Fitting a minibinder to an ImmA/IrrE family metallo-endopeptidase

How can a small protein cover a surface where hydrophobic side chains lie among charges and exposed backbone groups? Burying the former is favorable, but the latter need partners once they lose their water. An ImmA/IrrE family metallo-endopeptidase from candidate bacterial phyla posed this problem for an 87-residue minibinder.

The target sequence: MQGIINDFPQFEFVAGSIFVWSPQYQAIMYDRKRIRSNEGRLALLHEISHAVLGHRIYKYDIELIAMEVDAWEKTRELAQKYQVTVDEEHIAECIASYDHWITKRSTCPDCDSFCLQQARDQYRCFACGAVWEVNWRKDRRVTRRVVDREIHRAALPLQFAERK

The starting binder: MRKMKITLTINGEEKIYNLEEFAEKLKEFMPAFLRVIPSEENLKELVRQAILLLSKPPKDEVKENAPSIAAVFEASGIDADIEIEFE

Structure prediction before any mutation:
């Protein structure tokens, strides 16, 4: 652990009760109890990975999953360097958790299409016209509140969207 | 109908597409998109939603929402910029 911290003097490391990267403070908090385990060291390297990659505030949910995918790829590199065992099942579960959360937020409540995000808390279906707001906390049940229903007709045939 | 011009800039190289050409171009990037959208079914629907967005007559809505398409490219590791004009 100390050898890891010494390699990243540009970041402040703070002992606490969770693992988190704070871009606002350029600081990494680690769980002082869990850091003794391999799981805890892997979690530390994951937060360092966010820091090294310069991850910060995101606008679109797709950016969040990309940041997590990129951070886990970097974590594998760091884990090899610091002789931390990579738990691939854990990594897959973490990524799947984000994918599930984003999929629920992105799914049209009226027609089940996977849709584009309009704003941090809003999605819109360009097939059926539904517009809905989402809650933003990942540790809560996803809510989708329909706030508008619009009818739109494409100027071009929709079969372009069906091509593979 | 209005003629749409989609300028896609990737790694500093600019190329111009109409909507049909752009839809065909998106197929080239499907493997990269699957890195962050692991369901092929969801990716197909997202592409369909993007094409429907770009097909809308009100150009203000297209400009307001084009950044969400650009975000998919960037999230997939493609340094892309998208400009949309109506001629």
């Amino acid at each position: 652990m100390q050898g890891i911290i010494n390699d990243f003097p540009q970041f402040e490391f703070v002992a606490g009760s969770i693992f988190v990267w704070s871009p606002q403070y350029q600081a990494i908090m680690y769980d002082r109890k869990r850091i003794r385990s391999n799981e805890g060291r892997l979690a530390l390297l994951h937060e360092i990975s966010h820091a090294v990659l310069g991850h910060r505030i995101y606008k679109y949910d797709i950016e969040l999953i990309a940041m997590e995918v990129d951070a886990w790829e970097k974590t594998r590199e760091l884990a090899q360097k610091y002789q931390v065992t990579v738990d691939e099942e854990h990594i897959a579960e973490c990524i799947a958790s984000y994918d599930h959360w984003i999929t629920k937020r992105s799914t049209c409540p009226d027609c089940d299409s996977f849709c584009l995000q309009q704003a941090r808390d809003q999605y819109r279906c360009f097939a059926c016209g539904a517009v809905w707001e989402v809650n933003w906390r990942k540790d809560r049940r996803v809510t989708r509140r329909v706030v508008d229903r619009e009818i739109h007709r494409a100027a071009l045939p929709l079969q372009f969207a069906e091509r593979k | 109908m209005r003629k749409m011009k989609i300028t896609l800039t990737i790694n500093g190289e600019e190329k111009i597409y109409n909507l049909e050409e752009f839809a065909e171009k998106l197929k080239e990037f499907m493997p990269a998109f699957l890195r962050v959208i692991p369901s092929e079914e969801n990716l197909k629907e997202l592409v369909r939603q993007a094409i429907l967005l770009l097909s809308k007559p009100p150009k203000d809505e297209v400009k307001e929402n084009a950044p969400s398409i650009a975000a998919v490219f960037e999230a997939s590791g493609i340094d892309a910029d998208i400009e949309i004009e109506f001629e």

Every structure and outcome here was computed, with no binding measurement behind it. Each variant was built on, and compared with, the best binder so far, called the template.

The Leu46 to Glu substitution sharply reduced predicted affinity. In the binder's second helix, leucine had rested against target Phe114, Cys115 and Leu116. With glutamate, no reliable binding arrangement emerged, probably because burying a carboxylate there was too costly.

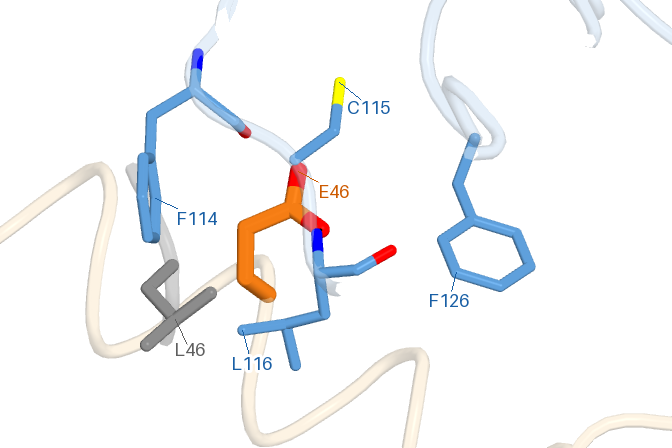
Leu46 to Glu, with the old side chain gray, the new one orange, and target Phe114, Cys115, Leu116 and Phe126 blue. Dashes in these pictures mark polar contacts in a single prediction; some don't hold up in repeat predictions, and the text doesn't count them.

Gln49 to Arg, one turn along, weakened the modelled interaction. Glutamine had fitted among target Cys115, Leu116, Cys125 and Phe126, hydrogen-bonding to the Phe126 backbone. Arginine bonded to target Ser113 instead and the binder shifted, suggesting that the longer side chain could not use the same niche.

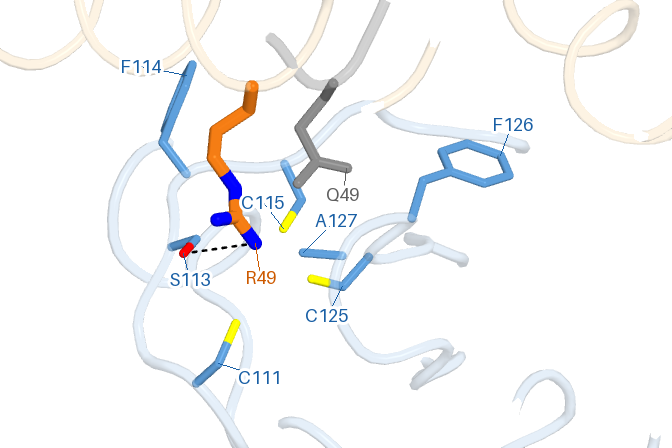
Gln49 to Arg near target Ser113, Phe126 and Ala127.

The Glu61 to Leu variant brought a gain in predicted affinity and became the template. This third-helix glutamate had formed a salt bridge with target Arg124, but also sat near target Glu150. Leucine lay against target Arg124 and Phe126, while binder Ser68 gained a hydrogen bond to the target's Gln117 backbone. Less repulsion and more nonpolar contact apparently outweighed the lost bridge.

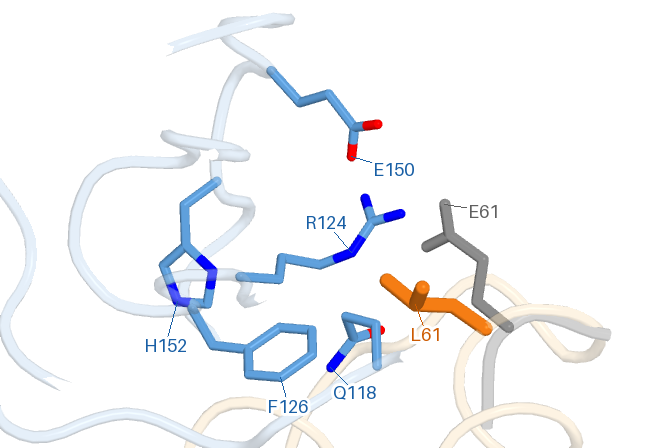
Glu61 to Leu beside target Arg124, Phe126 and Glu150.

With Gln49 to Leu, predicted binding went steeply downward. Leucine only grazed the target, and the binder moved. Its side chain could not hydrogen-bond to the target's Phe126 backbone, a loss shared with arginine and a likely cause of both results.

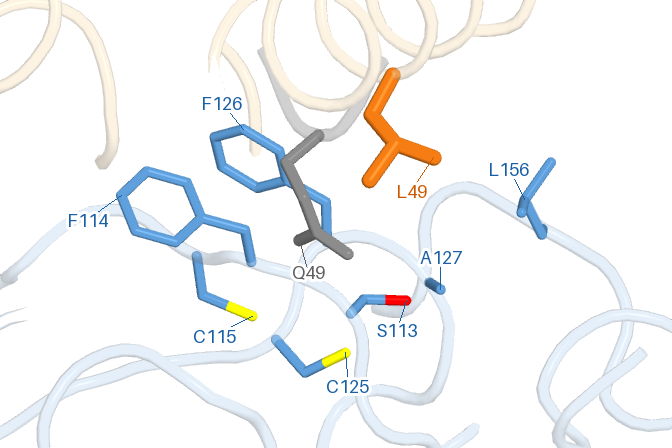
Gln49 to Leu near target Ser113, Phe126 and Leu156.

Together, Pro38 to Phe and Gln49 to Glu greatly reduced predicted affinity, leaving no convincing complex. The loop proline had touched target Asp99. Glutamate resembles glutamine in shape but lacks its hydrogen-bond donor, though the bulky phenylalanine could also have been responsible.

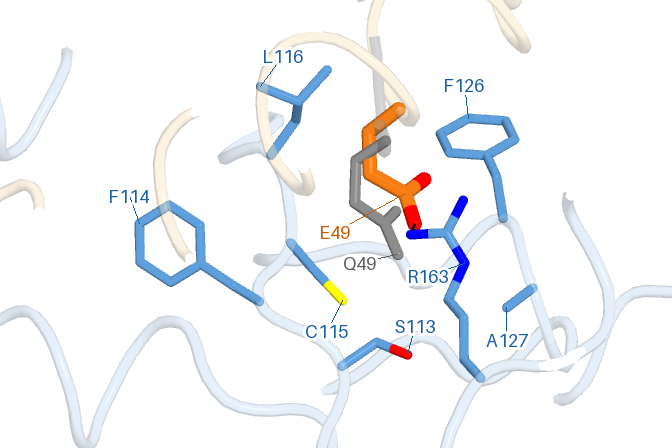
Gln49 to Glu near target Cys115, Leu116 and Phe126.

Met4 to Ile with Val36 to Arg strengthened the modelled interaction, and both were kept. Position 4, in the first strand, had no lasting target contact either way. The loop valine had touched target Ile62, Ile65 and Ala66; arginine retained Ala66 and paired with target Asp70, while binder Arg35 lost its salt bridges. Binder Asn42 also gained a hydrogen bond to target Thr103. Neither substitution could be credited alone.

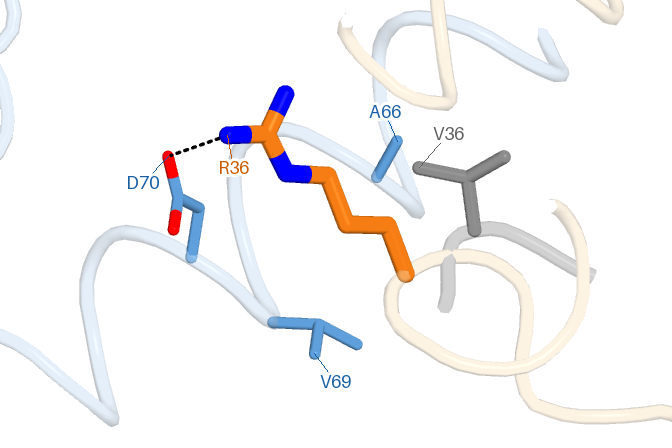
Val36 to Arg near target Ala66, Val69 and Asp70, with the old binder overlaid on the new pose.

The Leu61 to Thr variant showed a loss in computed affinity. Threonine scarcely reached target Arg124 and Phe126. Since it too was uncharged, leucine's advantage probably involved packing as well as charge removal.

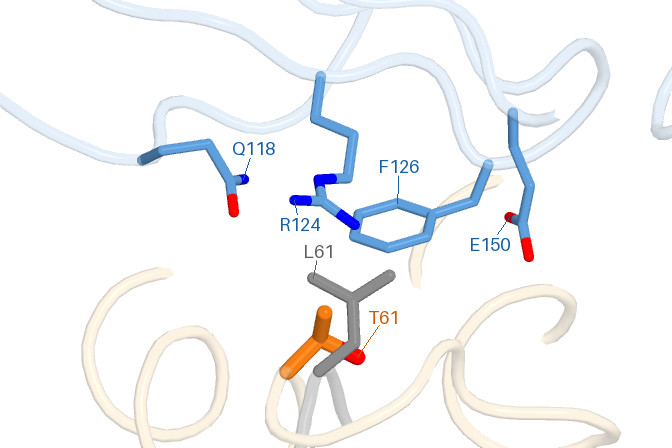
Leu61 to Thr beside target Arg124 and Phe126.

For Asn65 to Thr, in the third helix, predicted binding moved downward. Both residues hydrogen-bonded to target Gln118 and touched target Phe126, and threonine added target Leu116. With other contacts both gained and lost, no clear explanation emerged.

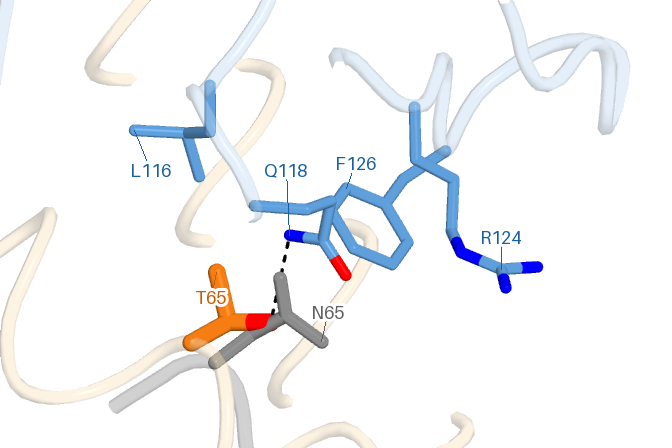
Asn65 to Thr among target Leu116, Gln118 and Phe126.

The Arg36 to Val and Pro57 to Ser substitutions enhanced predicted affinity and entered the template. Valine returned to target Ile62, and binder Arg35 recovered its bridges to target Asp70 and Glu73. In another loop, position 57 traded contact with target Phe126 for a hydrogen bond to target His152. Either change may have contributed.

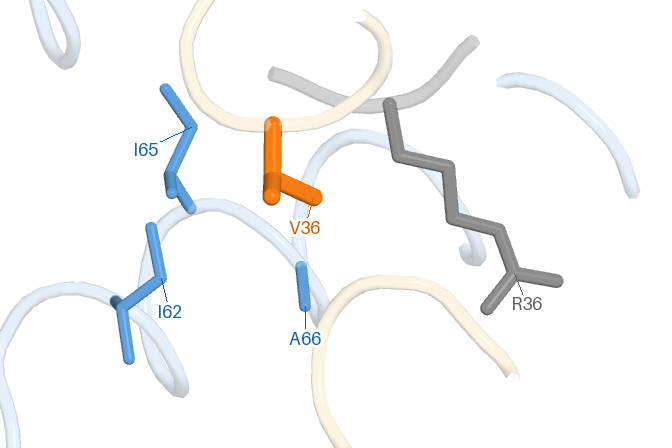
Arg36 to Val near target Ile62, Ile65 and Ala66, with the old binder overlaid on the new pose.

Gln49 to Leu with Leu53 to Val greatly weakened the modelled interaction. Position 53, in the second helix, still touched target Phe126, but the binder shifted and Leu49 met target Phe160. The missing backbone hydrogen bond was again a plausible cause.

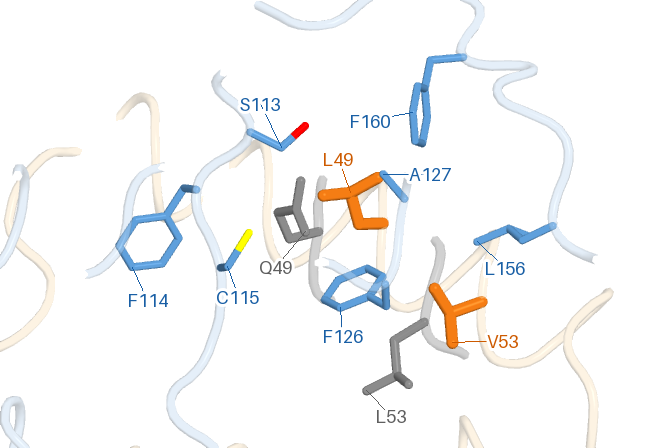
Gln49 to Leu and Leu53 to Val near target Phe126 and Phe160.

The Arg48 to Lys variant gave essentially no change in predicted affinity. This second-helix arginine had only brushed target Ser113 and Ala127, so presumably little was lost when lysine made no stable contact.

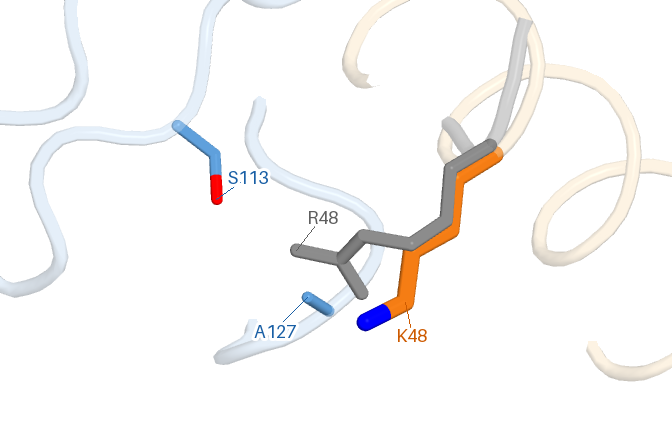
Arg48 to Lys near target Ser113 and Ala127.

With Lys56 to Tyr, late in that helix, predicted binding stayed about level. A glancing contact with target His152 gave way to packing against target Leu156, without evident benefit.

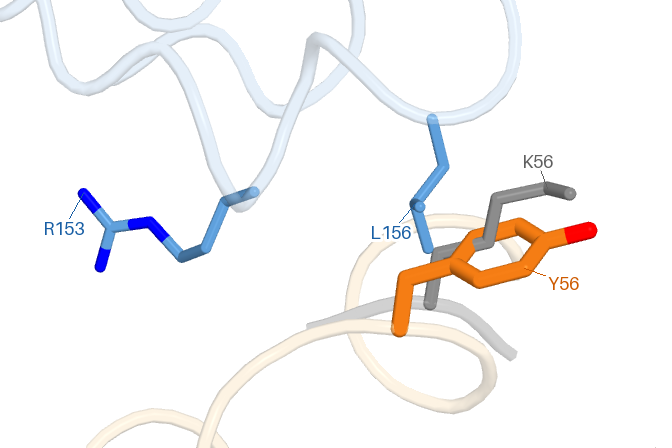
Lys56 to Tyr beside target Arg153 and Leu156.

The Met30 to Glu substitution was roughly neutral for predicted affinity. Neither side chain engaged the target consistently from the first helix, which probably explained why the new charge was tolerated.

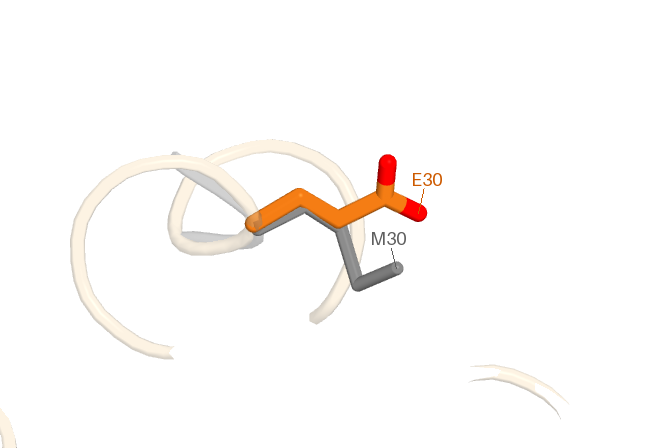
Met30 to Glu, with no target residue close enough to draw.

Arg35 to Lys with Pro38 to Asp severely weakened the modelled interaction. The first-helix arginine had lain against target Val69 and bridged to target Asp70 and Glu73. Neither new residue held a contact, and the binder docked differently. Lysine may have bridged less well, or aspartate may have been repelled by proline's former neighbor, target Asp99.

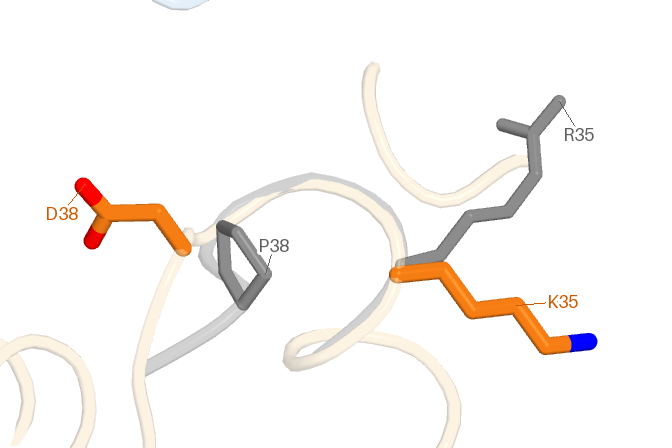
Arg35 to Lys and Pro38 to Asp, with the old binder overlaid on the new pose and no target residue close enough to draw.

The variant combining Arg35 to His and Ala71 to Leu suffered a large loss in predicted affinity. Histidine, shorter and mostly uncharged, made neither salt bridge. In the third helix, alanine had touched target Tyr60; leucine also reached target Ile62 and Glu63, and the binder shifted. Lost charge pairing, crowding or both could have been responsible.

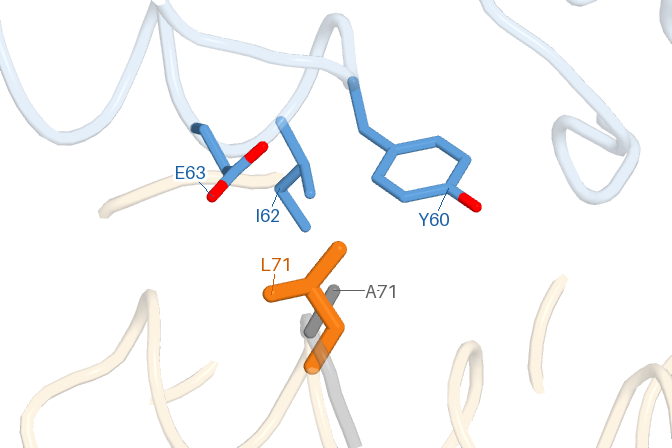
Ala71 to Leu against target Tyr60, Ile62 and Glu63.

For Leu52 to Lys with Ser68 to Asn, predicted binding hardly moved. Lysine preserved the second helix's contacts with target Phe126 and Ala127, presumably through its hydrocarbon stem. Asparagine, in the third helix, kept the bond to the target's Gln117 backbone and added one to target Tyr60, but binder Val36 and Ile37 lost target Ile62.

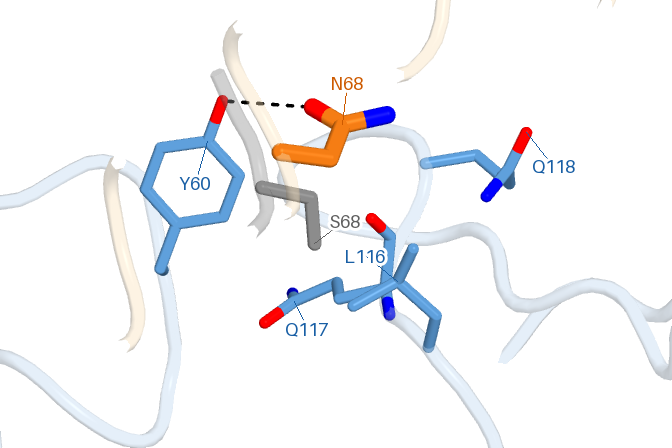
Ser68 to Asn among target Tyr60, Leu116 and Gln117.

The Val36 to Ile substitution had little effect on computed affinity. Both branched side chains met target Ile62 and Ala66, and the extra carbon apparently added little.

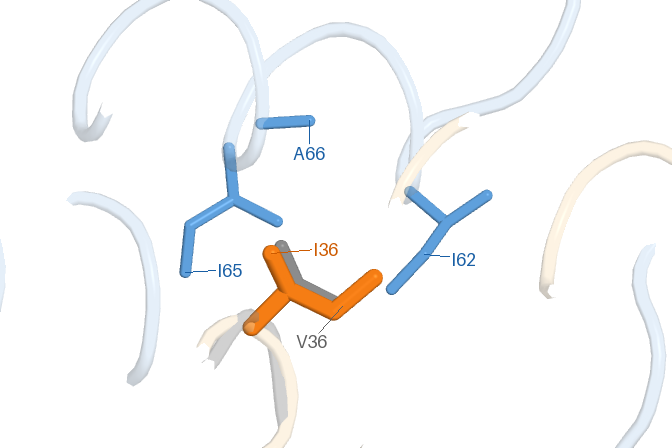
Val36 to Ile beside target Ile62, Ile65 and Ala66.

Ser57 to Ala with Asn65 to Gln left the modelled interaction much as it was. Alanine gave up the bond to target His152 and touched target Phe126. Glutamine bonded to the target's Gln117 backbone in place of Gln118, while binder Ser68 lost its own bond there. These exchanges may have balanced out.

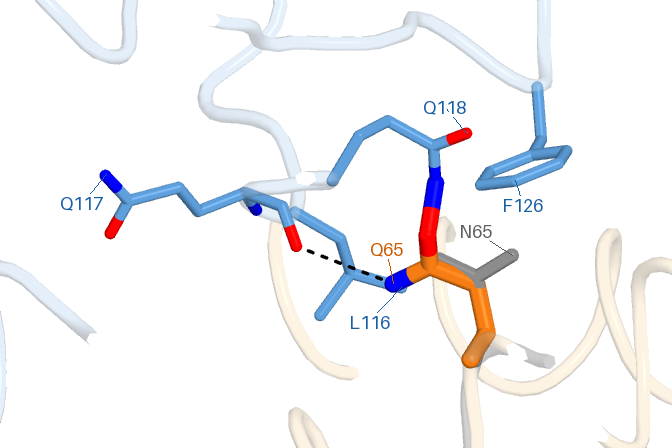
Asn65 to Gln near target Gln117, Gln118 and Phe126.

The best design therefore carried Met4 to Ile, Pro57 to Ser and Glu61 to Leu, with Val36 restored and none of the neutral variants retained. It was predicted to bind far better than the starting design, through a confidently modelled interface.

Its sequence: MRKIKITLTINGEEKIYNLEEFAEKLKEFMPAFLRVIPSEENLKELVRQAILLLSKSPKDLVKENAPSIAAVFEASGIDADIEIEFE

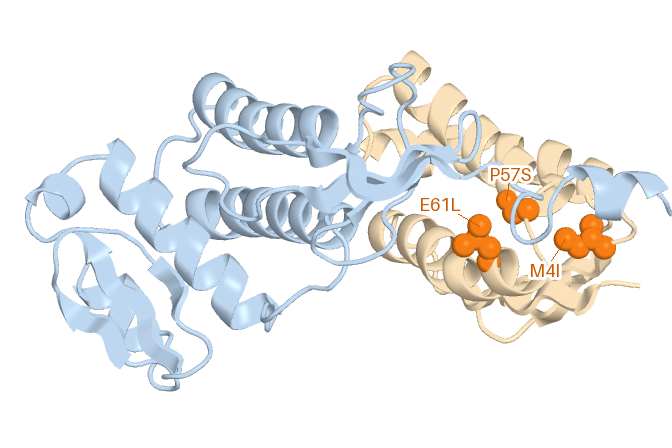
The final complex, with the target pale blue, the binder pale orange, and side chains that differ from the start as orange spheres.

So what did this target want? The predictions favored a hydrophobic binder Leu46 against target Phe114, Cys115 and Leu116, and a neutral amide, Gln49, bonded to the target's Phe126 backbone. Around that phenylalanine they favored nonpolar contact from binder positions 52, 53 and 61. Binder Asn65 and Ser68 supplied hydrogen bonds nearby, while the bond from Ser57 appeared replaceable. Along the target's helix, the favored arrangement set binder Arg35 against Asp70 and Glu73, with valine or isoleucine at binder position 36.

The predictions argued against glutamate at binder position 46, replacing Gln49, and threonine at 61 or 65. They also favored keeping binder Arg35, Pro38 and the small Ala71, although those residues were only ever changed as part of a pair.